# Shaping a minibinder for a DUF3024 protein

Our target is a DUF3024 domain-containing protein from Paenibacillaceae. The site spans helices, strands and loops, with hydrophobic side chains set among many charged ones. Every structure and binding outcome here is computed from modeled complexes, not measured.

Here is the target: MDPFTIRRLGKLLDGYIDLKVPREVRASVRLKYAWDGDRLTLSEERPDYGSRQWTRTAIAQFRLERGIWSVYALDDDGEWSLVPSITPCPDFERQLERVELDREGVFWTSPALIN

And here is our 88-residue starting binder: IKRRKEDFEGMSEEEKKKFFEIHKEINEYMSKAFEYGEPLRDIFEKLRALRRKLEVLGKTEEDLEKFQKELEEIKKEYEELAKKYDAQ

The two are predicted to dock like this:
């Protein structure tokens, strides 16, 4: 991923994270992102007071191929799989909005939590 | 913020059910407003803010009822704007 794209998307993600994580909870939860080639992983971290370290949980992965952003979530087996309701498209900001929308409940709040 | 089973400890089964019913309806209206794009962006953002409040604060019947009422007001706003936009 070229340095200009990394910087531009970093600004978008910093803004998203700032709105997503209320100031009141930042001592106990934070969002981070990291690049690996053309893959951008959004993760949540929470403190583990036993180890005095932040424990990371991957939330979403954005993959760029030929100018098109695909969005992945972790399945029950811990494997990345394409999110069916998020059609790959060239607009990263639109894909981030779809992650926030979370139509299928795979990123933030799952219906399975009822049980 | 990813929700976990621990986040719902201390809630009755009725409270959990009401939480997810409100959450589902917020998501349905967010999807509807999202499809309009810029004309309904303010509605989408109101729904997103309400969802955040629900996810952080929605533990008691009193709070859930308050958020339900907020949702009904936003739904009315949505219907008025959607009708206006569709008439163009």
């Amino acid at each position: 991923m070229d340095p200009f794209t990394i910087r531009r998307l970093g600004k978008l993600l910093d803004g998203y994270i700032d709105l997503k994580v209320p100031r009141e909870v930042r001592a106990s939860v934070r969002l981070k992102y990291a690049w690996d080639g053309d893959r951008l992983t959004l993760s949540e971290e929470r403190p583990d007071y036993g180890s005095r370290q932040w424990t990371r949980t991957a939330i979403a992965q954005f993959r760029l191929e030929r100018g098109i952003w695909s969005v992945y979530a972790l399945d029950d087996d811990g494997e990345w799989s394409l999110v069916p309701s998020i059609t790959p498209c060239p607009d990263f900001e639109r894909q981030l909005e779809r992650v926030e929308l979370d139509r299928e409940g795979v990123f933030w709040t799952s219906p399975a939590l009822i049980n | 913020i990813k929700r976990r089973k621990e986040d719902f400890e201390g809630m009755s089964e009725e409270e959990k059910k009401k939480f997810f019913e409100i959450h589902k309806e917020i998501n349905e209206y967010m999807s509807k407003a999202f499809e309009y794009g810029e004309p309904l962006r303010d509605i989408f953002e109101k729904l997103r803010a309400l969802r955040r409040k629900l996810e952080v604060l929605g533990k008691t019947e009193e709070d859930l009822e308050k958020f339900q009422k907020e949702l009904e007001e936003i739904k009315k706003e949505y219907e008025e704007l959607a009708k206006k936009y569709d008439a163009q």

Each round is compared with the parent sequence, the best design so far.

## The binder's helices

We begin with Glu55Ile, in the binder's second helix, where glutamate hydrogen-bonds to target Thr109. With this edit, the binder is predicted to grip worse. No reliable pose emerges, though isoleucine's side chain cannot supply that bond. We keep glutamate.

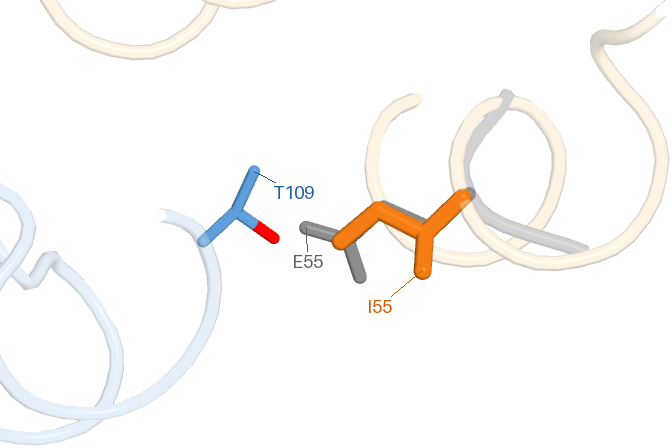
Glu55Ile near target Thr109, with the old side chain gray, the new one orange and the target blue. Dashes in these pictures mark polar contacts in a single prediction; the text counts only contacts that most of the models share.

Next comes Arg51Val. This arginine forms a salt bridge with target Glu100 and hydrogen-bonds to the backbone of Glu100 and Leu101, close to positive Lys20. The predicted effect on binding is strongly negative, so arginine stays. The pose is uncertain, but short, nonpolar valine presumably replaces none of those bonds.

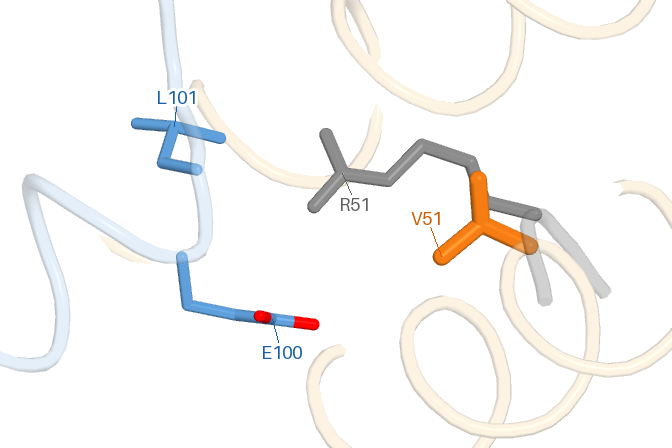
Arg51Val beside target Glu100 and Leu101.

In the first helix, Phe34Arg replaces a ring resting against target Arg94, Glu97 and Arg98. This likely disfavors complex formation, and we drop it. There is no dependable pose, though two nearby arginines could repel the added charge.

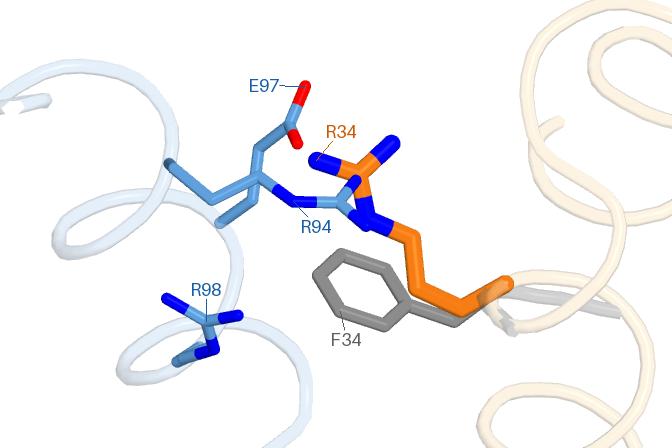
Phe34Arg with target Arg94, Glu97 and Arg98.

## The N-terminal loop

Now take Arg3Leu. Binder Arg3 touches target Thr109, sits near Arg46 and shares a backbone hydrogen bond with Trp108. With leucine, the modeled grip is far better, and this becomes the parent sequence. The backbone bond survives, and relief of repulsion from Arg46 is a plausible reason for the gain. Contacts also shift elsewhere: binder Arg48 meets target Tyr16, while binder Glu55 lets go of Thr109.

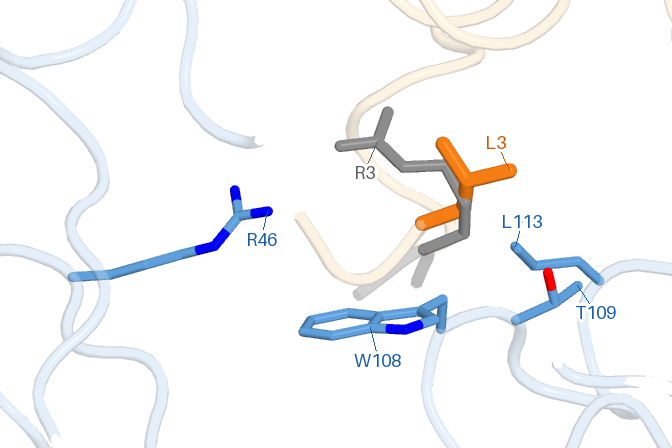
Arg3Leu among target Arg46, Trp108, Thr109 and Leu113.

## Around target Leu101

Binder Phe34 now lies against target Arg94, Arg98 and Leu101, its backbone bonded to Arg94. What about Phe34Asp? The computed effect is roughly neutral, and the parent sequence stands. Aspartate still touches Leu101 and forms salt bridges with target Arg94 and Arg103, which may compensate for the missing ring.

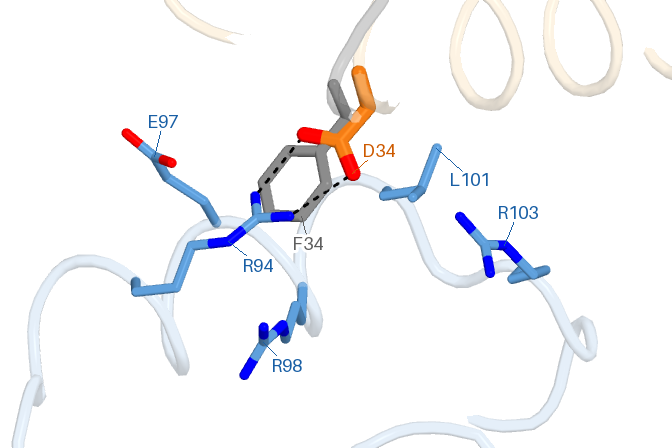
Phe34Asp facing target Arg94, Leu101 and Arg103.

Phe34Leu swaps the same ring for a smaller hydrophobic group. It likely disfavors complex formation strongly, and is set aside. Leucine only grazes target Glu97, Arg98 and Leu101, and binder Glu35 loses its salt bridge to Arg103. Hydrophobicity alone seems insufficient here.

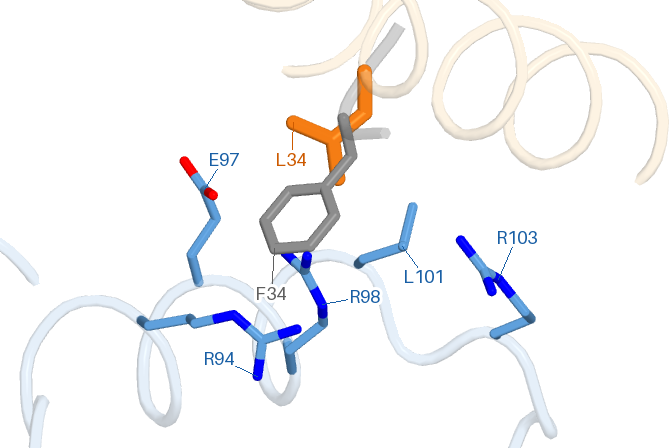
Phe34Leu near target Glu97, Arg98 and Leu101.

On the second helix, Phe44Ile changes another ring that contacts target Leu101. The binder is expected to grip far worse, so Phe44 remains. Its placement is unresolved, but perhaps isoleucine cannot cover the surface the ring does.

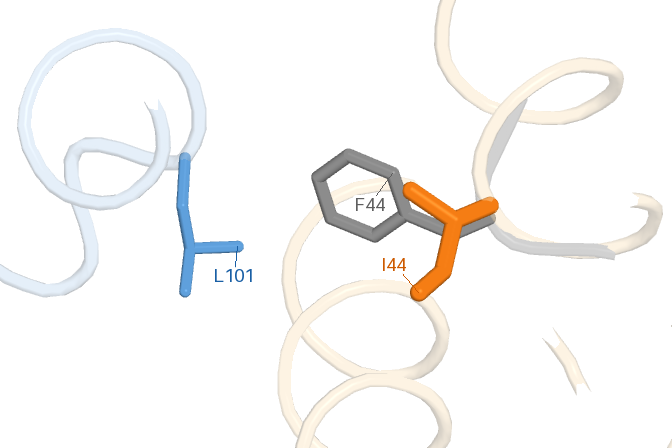
Phe44Ile beside target Leu101.

Phe34Gln returns us to the ring against target Arg94, Arg98 and Leu101. The predicted effect is strongly negative, and we keep phenylalanine. Glutamine hydrogen-bonds to target Arg103, but apparently that matches neither the ring's broad packing nor aspartate's charge pairing.

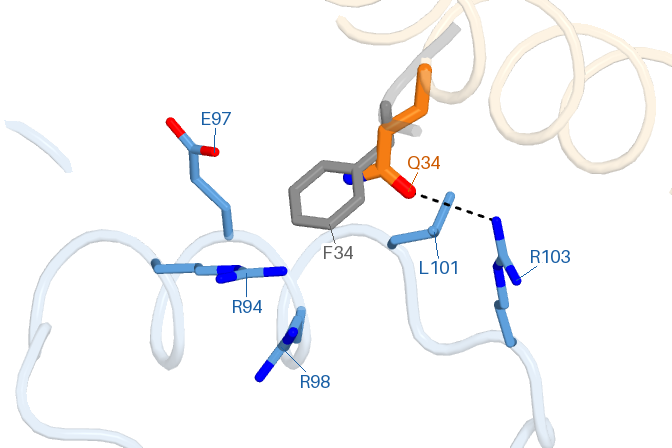
Phe34Gln with target Arg94, Arg98, Leu101 and Arg103.

## The target's tail and strands

Phe20Tyr adds a hydroxyl to a binder ring touching target Leu113 and Ile114. This likely disfavors complex formation and is not retained. Tyrosine keeps only the Leu113 contact, suggesting that a polar tip suits this oily patch poorly.

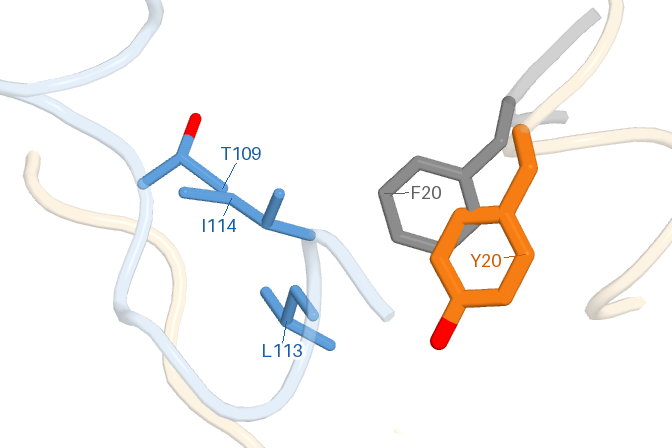
Phe20Tyr near target Thr109, Leu113 and Ile114.

Arg4Tyr replaces a loop arginine that pairs with target Glu44 while lying against positive Arg46. The modeled grip is about the same, so the parent sequence is unchanged. Tyrosine contacts target Arg46 and Ser110. New packing and less repulsion may balance the lost salt bridge.

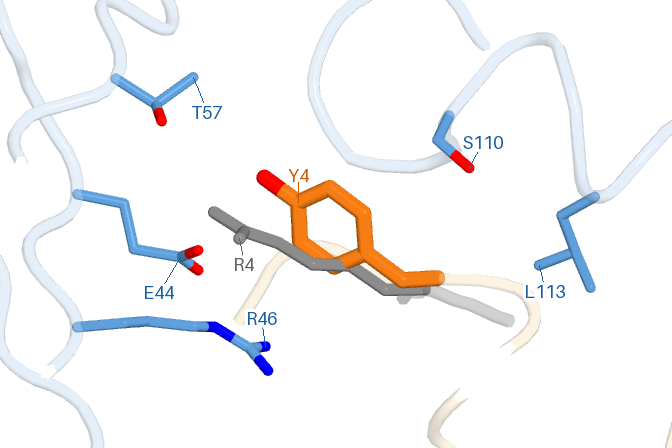
Arg4Tyr among target Glu44, Arg46 and Ser110.

## Around target Glu100 and Arg103

Consider Glu35Trp, at the binder glutamate paired with target Arg103. The computed effect on binding is strongly negative, and glutamate stays. We have no trustworthy pose, so lost charge pairing and added bulk are only possible causes.

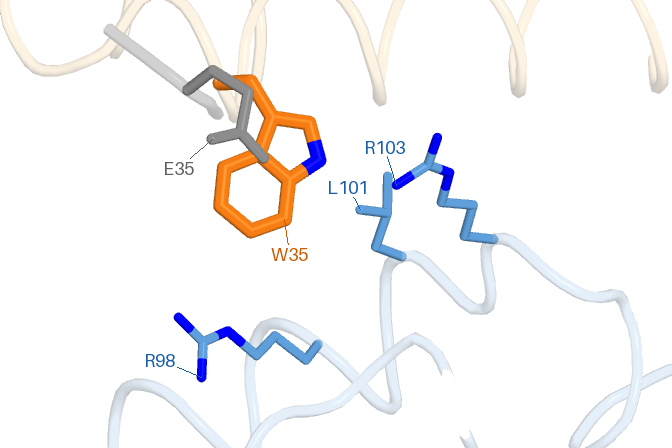
Glu35Trp beside target Arg98, Leu101 and Arg103.

Arg51Leu revisits the arginine bonded to target Glu100 and Leu101. It likely disfavors complex formation by a wide margin, and we discard it. The pose is again uncertain. Together with valine, leucine suggests that this position depends on arginine's charge and hydrogen bonds.

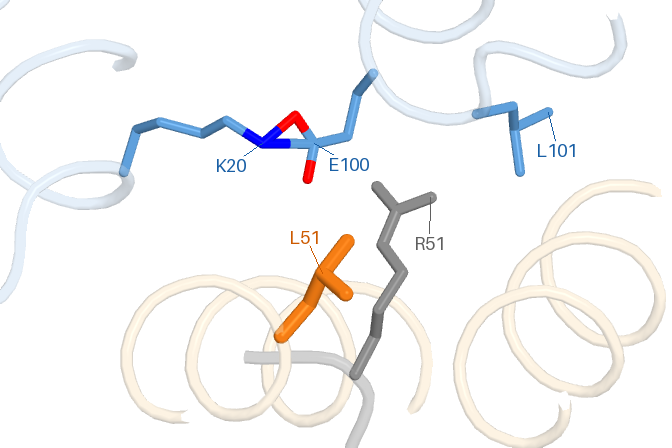
Arg51Leu with target Lys20, Glu100 and Leu101.

## Target Pro22 and the binder's loop

Arg52Thr shortens a binder residue that touches target Pro22 and hydrogen-bonds to the Leu19 backbone. With threonine, the binder is predicted to grip better, giving a new parent sequence. Threonine keeps the Pro22 contact and bonds to the backbone of target Lys20. Binder Glu45 and Arg48 gain contacts with Leu19 and Lys20, respectively, although the first helix loses some. A smaller side chain may let the second helix settle closer.

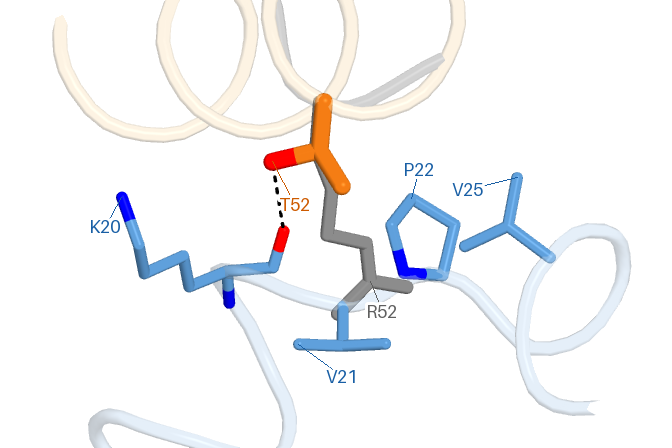
Arg52Thr near target Lys20, Val21, Pro22 and Val25.

The next round combines Arg4Met and Ala49Ile. Binder Arg4 now simply sits near target Arg46, and Ala49 rests on target Pro22. The predicted effect is negative, so neither is kept. Methionine touches target Ser110 and isoleucine touches Leu19, while binder Glu45, Thr52 and Lys53 lose packing. Isoleucine might crowd its neighbors, but we cannot separate the two edits.

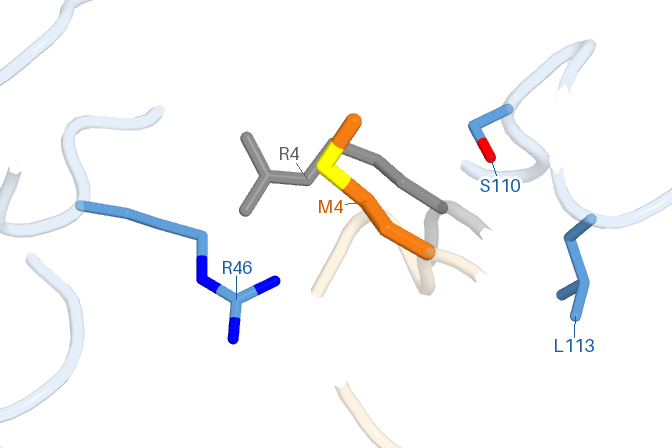
Arg4Met with target Arg46, Ser110 and Leu113.

Then come Leu3Ser and Ala49Leu. Binder Leu3 touches target Leu113 and shares backbone bonds with Trp108 and Ser110, while Ala49 still meets Pro22. The pair likely disfavors complex formation strongly, and is dropped. Serine bonds to target Thr109 instead, and the new leucine stays on Pro22. A rearranged loop, lost packing along the second helix, or both could be responsible.

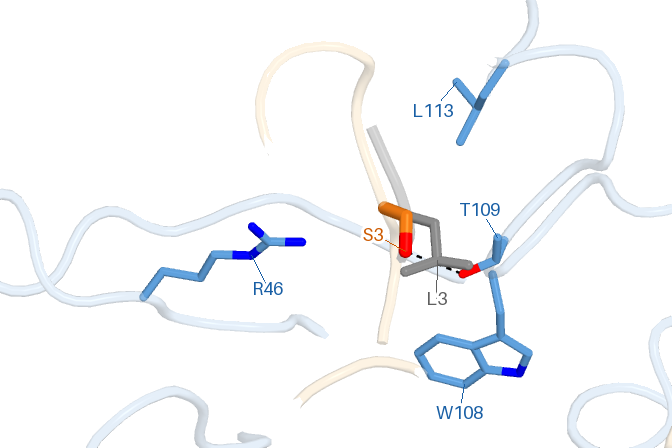
Leu3Ser among target Arg46, Trp108, Thr109 and Leu113.

Glu45Asn and Ala49Ser change the binder residues touching target Leu19 and Pro22, respectively. Their computed effect is positive, and both enter the parent sequence. Asparagine stays against Leu19, serine hydrogen-bonds to that residue's backbone, and binder Lys2 gains contacts with target Thr57 and Phe107. Compact polar groups may suit this accessible backbone, though the credit belongs to the pair.

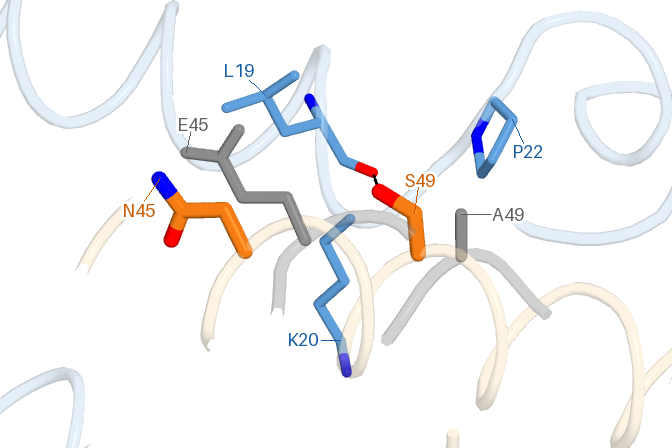
Glu45Asn and Ala49Ser beside target Leu19, Lys20 and Pro22.

Back in the loop, we have Ile1Asn with Arg4Gln. The isoleucine touches target Val29, and the arginine neighbors target Arg46. The binder is expected to grip worse, so both original residues stay. Asparagine meets target Glu44, glutamine just brushes Arg46 and Leu113, and binder Lys2 loses its new contacts. Either edit might unsettle the loop.

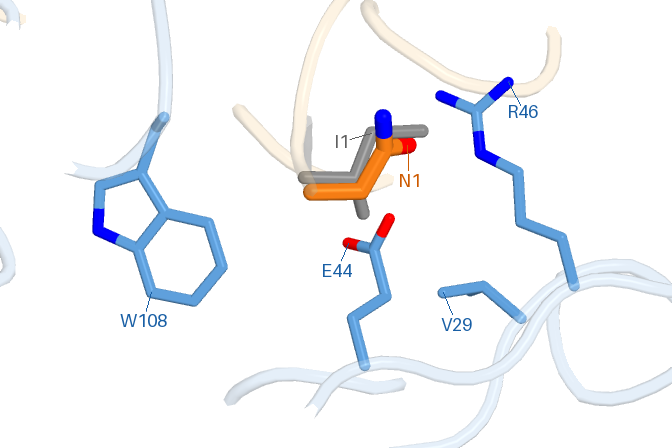
Ile1Asn near target Val29, Glu44, Arg46 and Trp108.

Arg4Lys changes the side chain near target Arg46 while preserving its charge. The predicted effect is negative, and arginine stays. Lysine makes only glancing contact with target Thr57 and Leu113. The contacts do not explain why it fares worse when tyrosine was tolerated earlier.

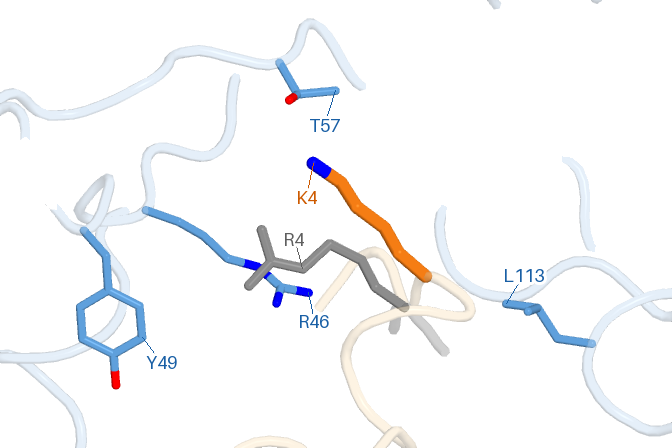
Arg4Lys with target Arg46, Tyr49, Thr57 and Leu113.

## The whole interface

The best design carries Arg3Leu, Glu45Asn, Ala49Ser and Arg52Thr. Its interface is modeled with confidence, and it is predicted to bind far better than the start.

Its sequence is: IKLRKEDFEGMSEEEKKKFFEIHKEINEYMSKAFEYGEPLRDIFNKLRSLRTKLEVLGKTEEDLEKFQKELEEIKKEYEELAKKYDAQ

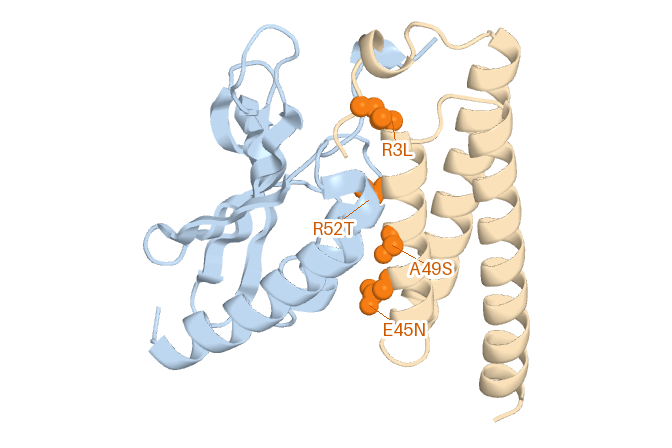
The final complex, with the target pale blue, the binder pale orange and the changed side chains as orange spheres.

So what does this target want? The predictions favor binder Arg51 paired with target Glu100, binder Glu35 paired with target Arg103, and phenylalanines at binder positions 34 and 44 around target Leu101. Aspartate is tolerated at 34. Along target Leu19 to Pro22, they favor compact polar residues: Thr52, plus Asn45 and Ser49 together. Near the target's tail, they prefer phenylalanine at binder position 20 and leucine over arginine at 3.

They argue against nonpolar replacements for Arg51, tryptophan at 35, isoleucine at 44 or 55, lysine at 4, and leucine, glutamine or arginine at 34. Bulky residues at 49 also look unfavorable, although we see them only alongside other edits.